The binder covers a surface with two characters: a patch of aromatic side chains, bordered by an exposed strand edge and polar groups, and a helix rich in acidic residues. This surface belongs to a chromo domain-containing protein from Hirsutella rhossiliensis, and the binder is a nanobody.

Target sequence: MQGEKLWAIEAILDSKRTKQKGFQYHILWRGFDLEQATWEPLQNVVNAHIAIRDFEKHSKNKPRPTKQEVQNARLQAQQDVEESEAME

Starting nanobody: QVQLQESGGGLVQPGGSLRLSCAASGRIRDSDYLSWFRQAPGKEREFVAVAGWSSDMKFYADSVQGRFTVSRDDAKNTVYLQMNSLKPEDTAVYYCAIGRGGLYRNLPAYWGQGTQVTVSA

The two are predicted to dock like this:
Amino acid sequence: MQGEKLWAIEAILDSKRTKQKGFQYHILWRGFDLEQATWEPLQNVVNAHIAIRDFEKHSKNKPRPTKQEVQNARLQAQQDVEESEAME
Amino acid sequence: QVQLQESGGGLVQPGGSLRLSCAASGRIRDSDYLSWFRQAPGKEREFVAVAGWSSDMKFYADSVQGRFTVSRDDAKNTVYLQMNSLKPEDTAVYYCAIGRGGLYRNLPAYWGQGTQVTVSA
Repeated sequence: MQGEKLWAIEAILDSKRTKQKGFQYHILWRGFDLEQATWEPLQNVVNAHIAIRDFEKHSKNKPRPTKQEVQNARLQAQQDVEESEAME
Repeated sequence: QVQLQESGGGLVQPGGSLRLSCAASGRIRDSDYLSWFRQAPGKEREFVAVAGWSSDMKFYADSVQGRFTVSRDDAKNTVYLQMNSLKPEDTAVYYCAIGRGGLYRNLPAYWGQGTQVTVSA
């Protein structure tokens, strides 16, 4: 295993919304280079509250998720945890 | 519910190549990460590679970087592991797995049965 956690978020670098994939954050992973940053769907990042708050503080001209997008992402993230725990 | 089936394992000589497939039955979600792990006899299961379904993540363990490549076919709900320049140290049972519930989990929740890869002269 790669330790106790697979991946840890170092910072949110950017955001965008596309028709194909919806709202995404650009994520810098702890221990990885900037060139290895990845675009992540909202539901994978929605609970990274400190990183999101920091990004929003410094990124006035970047898209933010709508209230509905956040609510949907939180619901989906909770359902994913519940399904994973049921399989354990 | 998702069920995973690996295929493509076998016996190959050092320096050879194999392509493993992991077919998923059931729905793969945008939040899912498809991973490959392996377990050699007497060793703990170790991470090999990961590809995000919606995420553009593609990460590899240091031991396979540059030799292994993940790819996928969205229409077939299938993930591939192309293994080149195989070494005896790559001998293991290879498992595909789906991580669901974001990136903060320690282990994927859904696992395949595994496919044996043996690299021997």

Residues are numbered sequentially along each chain, not by an antibody scheme. None of these binders has been made or assayed, so every structure and binding effect is a computed prediction.

At the start, the binder's CDR2 lies against the target's W7, W29, F32 and the strand around W39. CDR1 meets the target's E40, Q43 and N44, while arginines from CDR1 and CDR3 reach its acidic D80, E83 and E88. Each step mutates the working design, the best so far, and is judged against it.

The first step combines G102->D and R105->T in CDR3. The glycine only grazes the target's N44, and the arginine forms a salt bridge with its E88. The modelled interface deteriorates sharply, and the binder has no reliable placement. Removing a positive charge and adding a negative one probably suits this acidic target poorly, though the two effects cannot be separated.

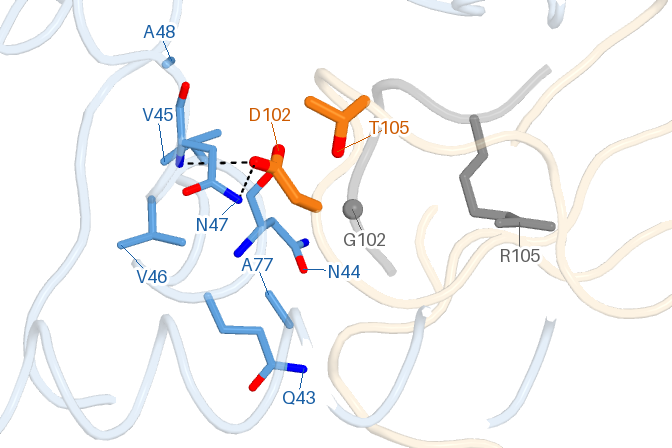
G102->D and R105->T near target residues Q43 to A48 and A77, with old side chains in gray, new ones in orange and the target's in blue. Dashes in these pictures mark polar contacts in a single prediction; the text follows the consensus of the predictions, so the two can differ.

Next come S54->E and R100->V. The serine rests on the target's P41 and hydrogen-bonds through its backbone to K21, while the arginine lies against D80, pairs with E83 and makes a backbone hydrogen bond to S84. The pair is predicted to bind much worse, with no dependable docking. Valine cannot form the salt bridge, but the glutamate may share the blame.

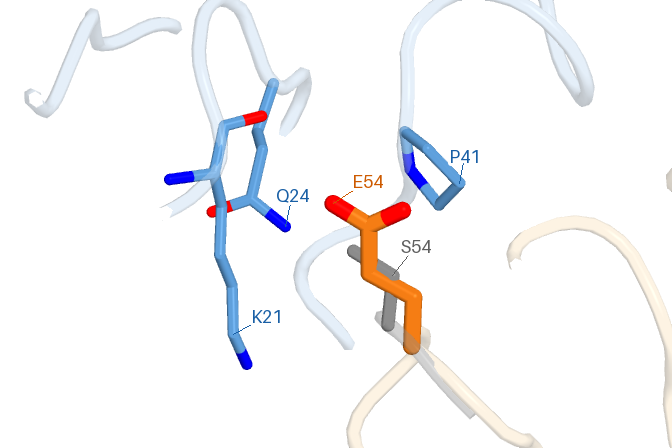
S54->E with the target's K21, Q24 and P41.

Y33->G is then tried with S54->R. The tyrosine leans on the target's E40 and N44 and hydrogen-bonds to both, and the serine still sits by K21 and P41. The predicted loss is large, and the complex becomes uncertain. Glycine discards the whole side chain, and arginine brings positive charge near a lysine, so either could be responsible.

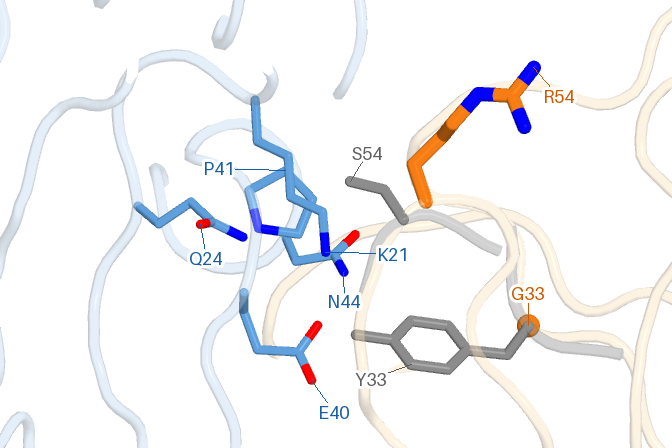
Y33->G and S54->R with the target's K21, Q24, E40, P41 and N44.

Y33->S alters the same partner of the target's E40 and N44 by itself. It ranks far worse and yields no trustworthy pose. Serine keeps a hydroxyl, but presumably the ring is needed to fill the space and hold that group within reach.

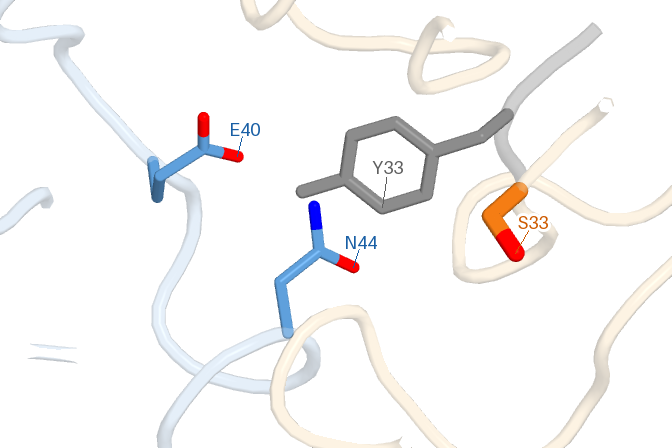
Y33->S with the target's E40 and N44.

In CDR2, F59->W replaces a ring nestled against the target's W7, W29, F32 and T38. The modelled interface improves, and this becomes the working design. Tryptophan keeps all these contacts, adds Q36 and hydrogen-bonds to its backbone, although the binder's A109 leaves the target's S84. A broader ring with an NH donor seems well matched to an aromatic patch with a polar rim.

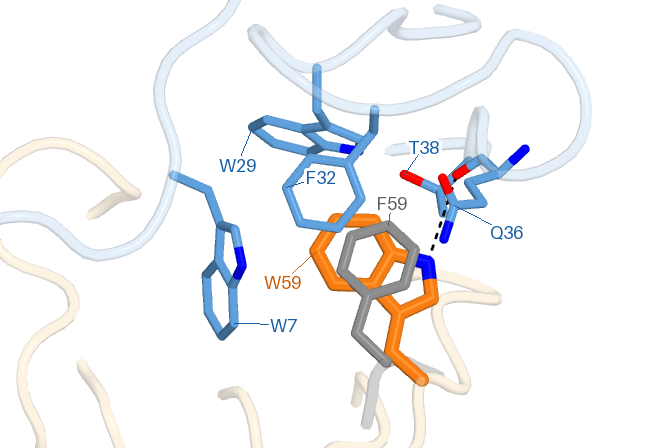
F59->W with the target's W7, W29, F32, Q36 and T38.

S31->D changes a CDR1 serine that touches the target's Q43 and hydrogen-bonds to D80. It is expected to hurt badly, and no clear binding mode emerges. The site may be too snug for a larger side chain, and a carboxylate would also face the negative charge of D80.

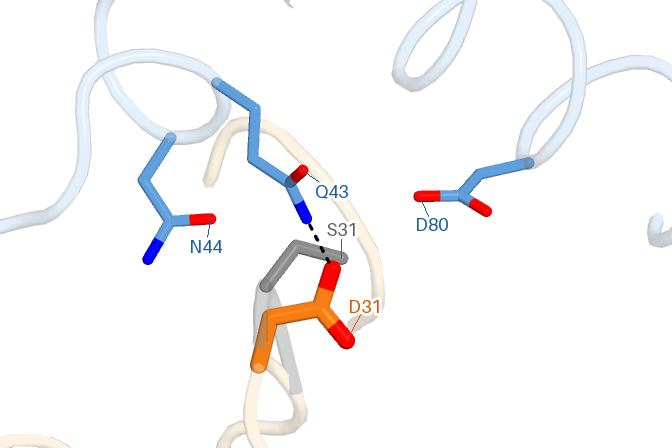
S31->D with the target's Q43, N44 and D80.

R29->Y exchanges an arginine that forms salt bridges with the target's D80 and E83. This design ranks worse. The tyrosine settles against Q76 instead, and the binder's W59 loses its bond to the Q36 backbone. A neutral ring apparently cannot make up for two charge pairs.

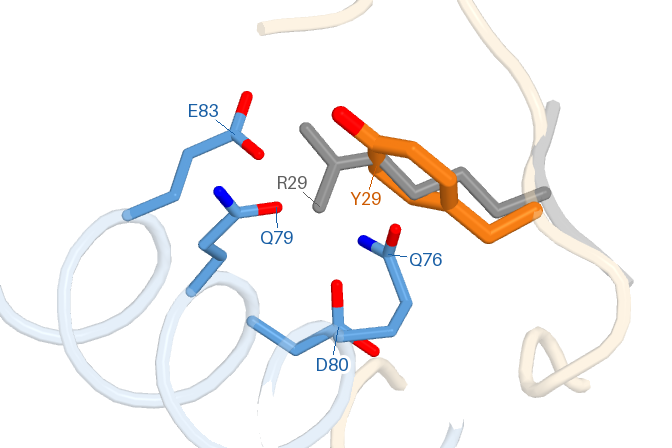
R29->Y with the target's Q76, Q79, D80 and E83.

L103->I concerns a CDR3 leucine that now only brushes the target's K5, W7 and I9. Predicted binding is essentially unchanged, so the leucine stays. Isoleucine contacts I9, W29 and N44, but swapping similar greasy side chains here seems to offer no net benefit.

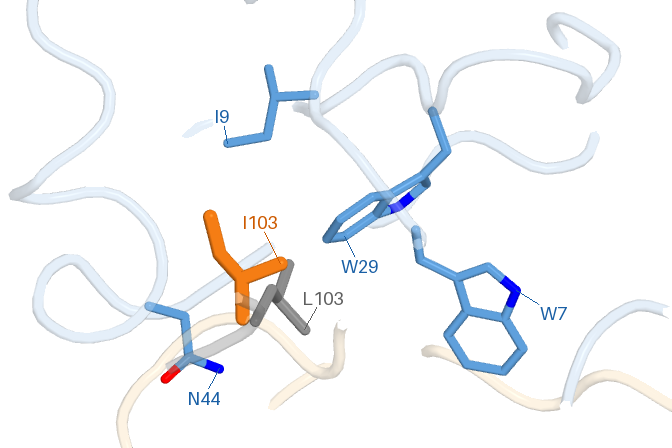
L103->I with the target's W7, I9, W29 and N44.

S31->N returns to the serine beside the target's Q43 and D80. The result is a large predicted loss. Asparagine still touches Q43 and bonds to D80, so the contacts do not explain it. Since this neutral residue fares badly along with aspartate, size may matter more than charge.

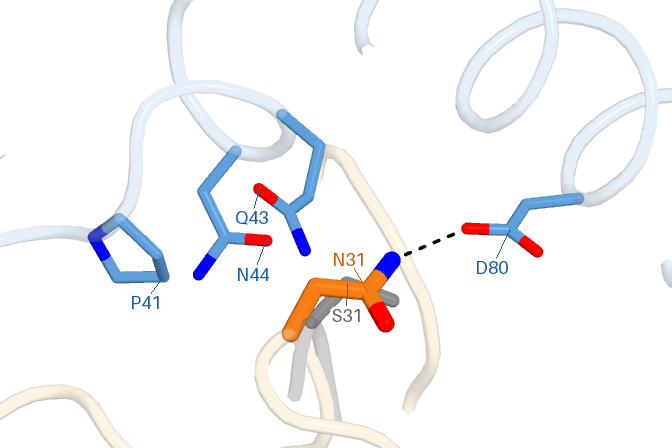
S31->N with the target's P41, Q43, N44 and D80.

V50->Y and W59->N arrive together. The valine sits on the target's W7, and the tryptophan spans the aromatic patch out to Q36. The design is predicted to bind far worse and cannot be placed with confidence. Asparagine gives up a broad ring and tyrosine may crowd W7, but neither is tested alone.

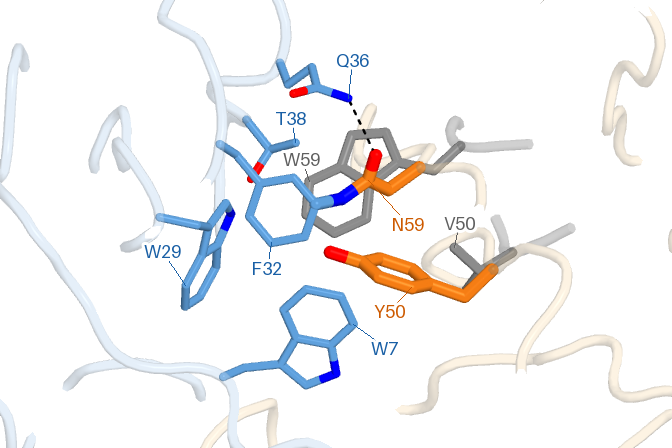
V50->Y and W59->N with the target's W7, W29, F32, Q36 and T38.

S55->L replaces a CDR2 serine that hydrogen-bonds to the target's E40. The modelled interface deteriorates greatly, leaving the pose unresolved. Leucine's side chain has no donor to offer the carboxylate, which is a likely cause.

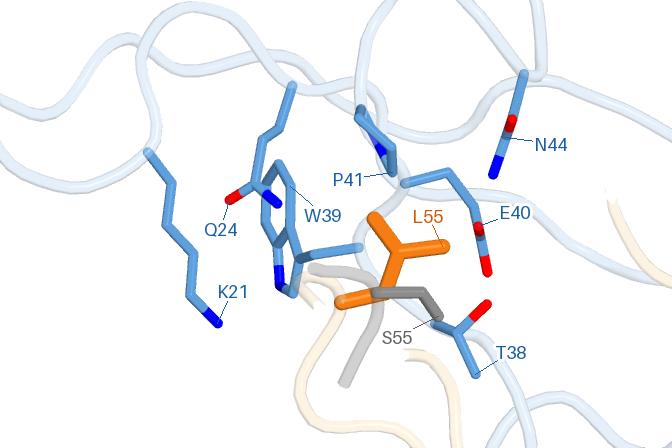
S55->L, laid onto the earlier design's pose, with the target's K21, Q24, T38 to P41 and N44.

S35->Q lengthens a CDR1 residue that has no consistent contact with the target. It brings a predicted gain and is carried forward. The glutamine only just reaches the target's W7, but the binder's Y33 now also rests on that ring, while W59 loses touch with the target's T38. The benefit may be indirect, through a closer fit of neighbouring side chains.

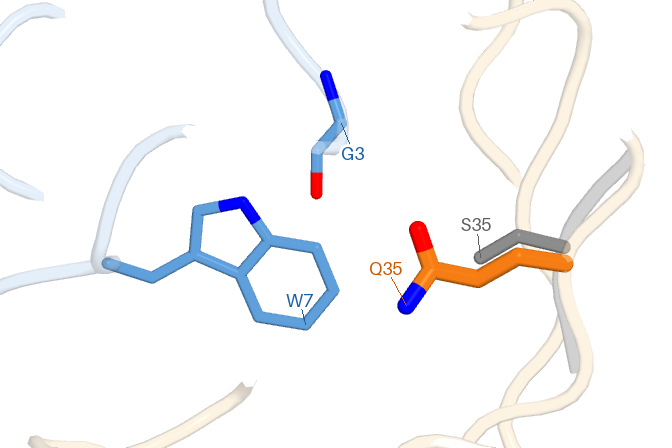
S35->Q with the target's G3 and W7.

M57->W alters a CDR2 methionine lying against the target's W7, W29 and T38. It ranks much worse, with no convincing arrangement of the two chains. A flexible methionine can mould itself between rings, where a rigid indole is probably too bulky.

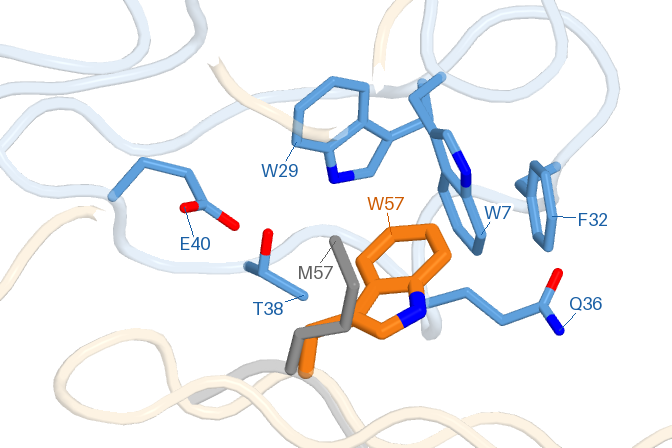
M57->W with the target's W7, W29, F32, Q36, T38 and E40.

L103->Y and Y104->K change adjacent CDR3 residues. By now the leucine has no lasting target contact, and the tyrosine merely skims the target's L6. The pair is predicted to bind better and joins the working design.

Y103 lies along the target's helix at D80, V81, S84 and E85 and hydrogen-bonds to E88, which K104 only grazes. The binder's G102 gains a backbone bond to D80, and its R105 bonds to the backbone of the target's W7 and N44. The loop appears to rearrange to engage both faces of the site. Tyrosine makes more contacts and lysine complements the acidic surface, but neither can be credited alone.

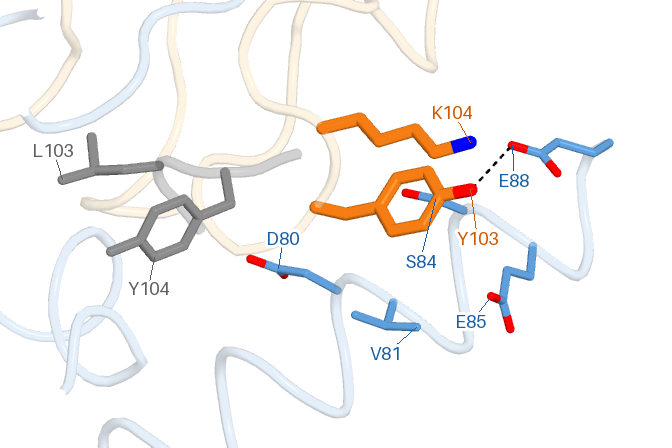
L103->Y and Y104->K, with the old binder laid onto the new pose, beside the target's D80, V81, S84, E85 and E88.

S31->K is paired with Y103->R. The serine now hydrogen-bonds to the target's Q43 and, through its backbone, to N44, and the tyrosine covers the helix. These mutations are expected to hurt severely, and the binder finds no well-defined position. Positive charge alone is evidently not enough: lysine may overfill the serine's site, and arginine may fit the helix less well than a ring.

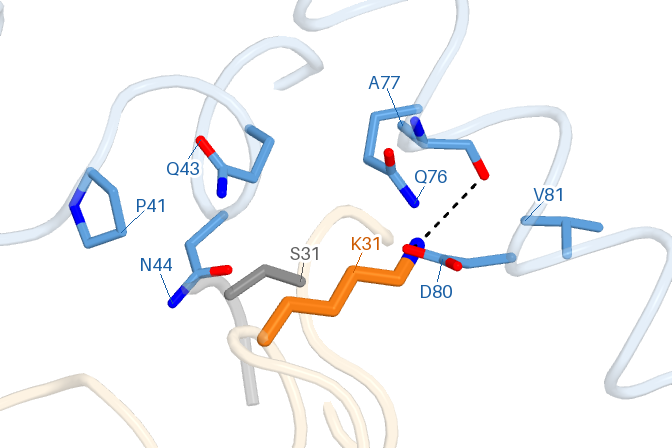
S31->K with the target's P41, Q43, N44, Q76, A77, D80 and V81.

Y33->L replaces the tyrosine that now contacts the target's W7 and E40 and bonds to E40 and N44. Again the predicted loss is large and the docking unreliable. With neither serine's hydroxyl nor leucine's bulk sufficing, the position seems to need ring and hydroxyl together.

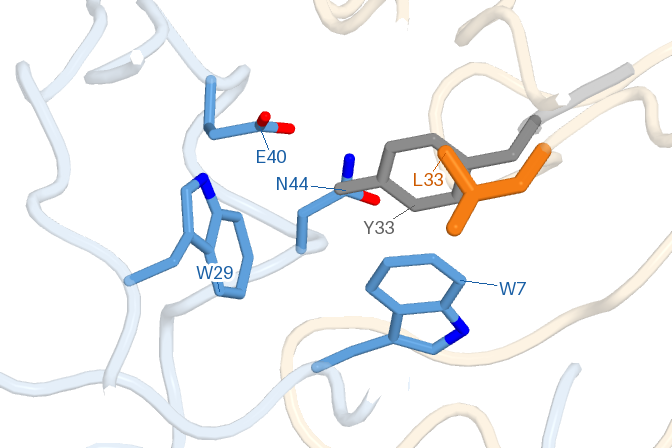
Y33->L with the target's W7, W29, E40 and N44.

G102->R adds a side chain where the binder's backbone bonds to the target's D80. It ranks about level and is not kept. The arginine makes only glancing contact with N44 and V81, while the binder's Y103 comes away from D80, V81 and S84. Any benefit from the charge may be cancelled by that loosening.

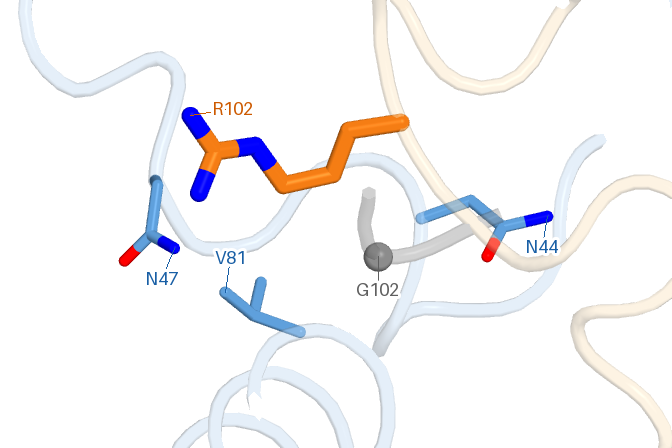
G102->R, with the old binder laid onto the new pose, near the target's N44, N47 and V81.

S55->G removes the side chain that bonds to the target's E40. The design is predicted to bind much worse. Glycine holds no steady contact, and the binder's W53 moves against the target's K21, Q24 and W39. The binder's S31 and S54 lose their hold on the target's Q43 and P41, and its D56 loses a backbone bond to W39. As with leucine, the missing hydroxyl suggests that the bond to E40 anchors this loop.

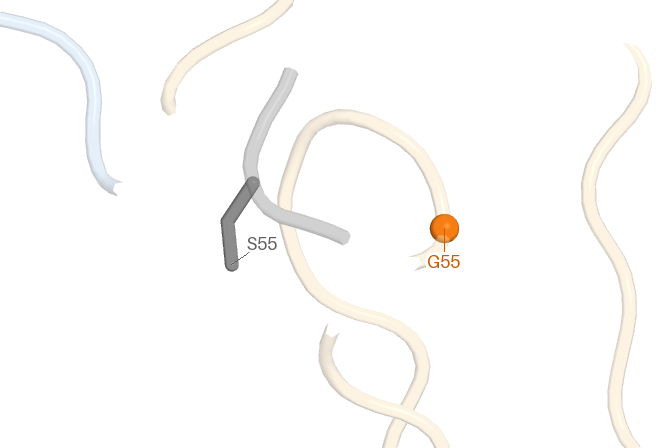
S55->G, with the old binder laid onto the new pose and no target residue close enough to draw.

The best design overall carries S35->Q, F59->W, L103->Y and Y104->K. It ranks far better than the start, and its interface is predicted with confidence.

Final nanobody: QVQLQESGGGLVQPGGSLRLSCAASGRIRDSDYLQWFRQAPGKEREFVAVAGWSSDMKWYADSVQGRFTVSRDDAKNTVYLQMNSLKPEDTAVYYCAIGRGGYKRNLPAYWGQGTQVTVSA

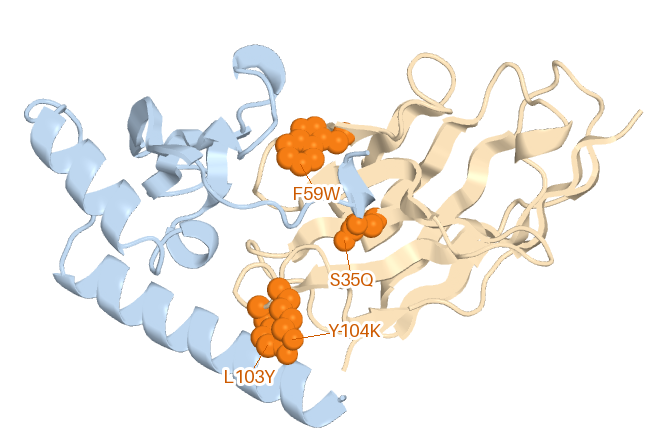
The whole final complex, with the target in pale blue, the binder in pale orange and side chains that differ from the start as orange spheres.

On the target's aromatic patch of W7, W29 and F32, the predictions favor a broad tryptophan at binder position 59, a flexible methionine at 57 and glutamine at 35. Around the target's E40, Q43 and N44, they favor precisely sized hydrogen-bonding groups: tyrosine at 33 and serines at 31 and 55. The binder's D56 pairs with the target's strand at W39 in the final model, though it was never varied. Along the acidic helix, the favored design keeps arginines at 29 and 100 and places tyrosine at 103 together with lysine at 104.

The predictions argue against enlarging S31, replacing Y33 or S55, putting a bulky ring at 57, or giving up salt bridges to the helix. The predicted gains come from extending an existing aromatic contact and from changing residues that hardly engage the target, while leaving the close polar contacts in place.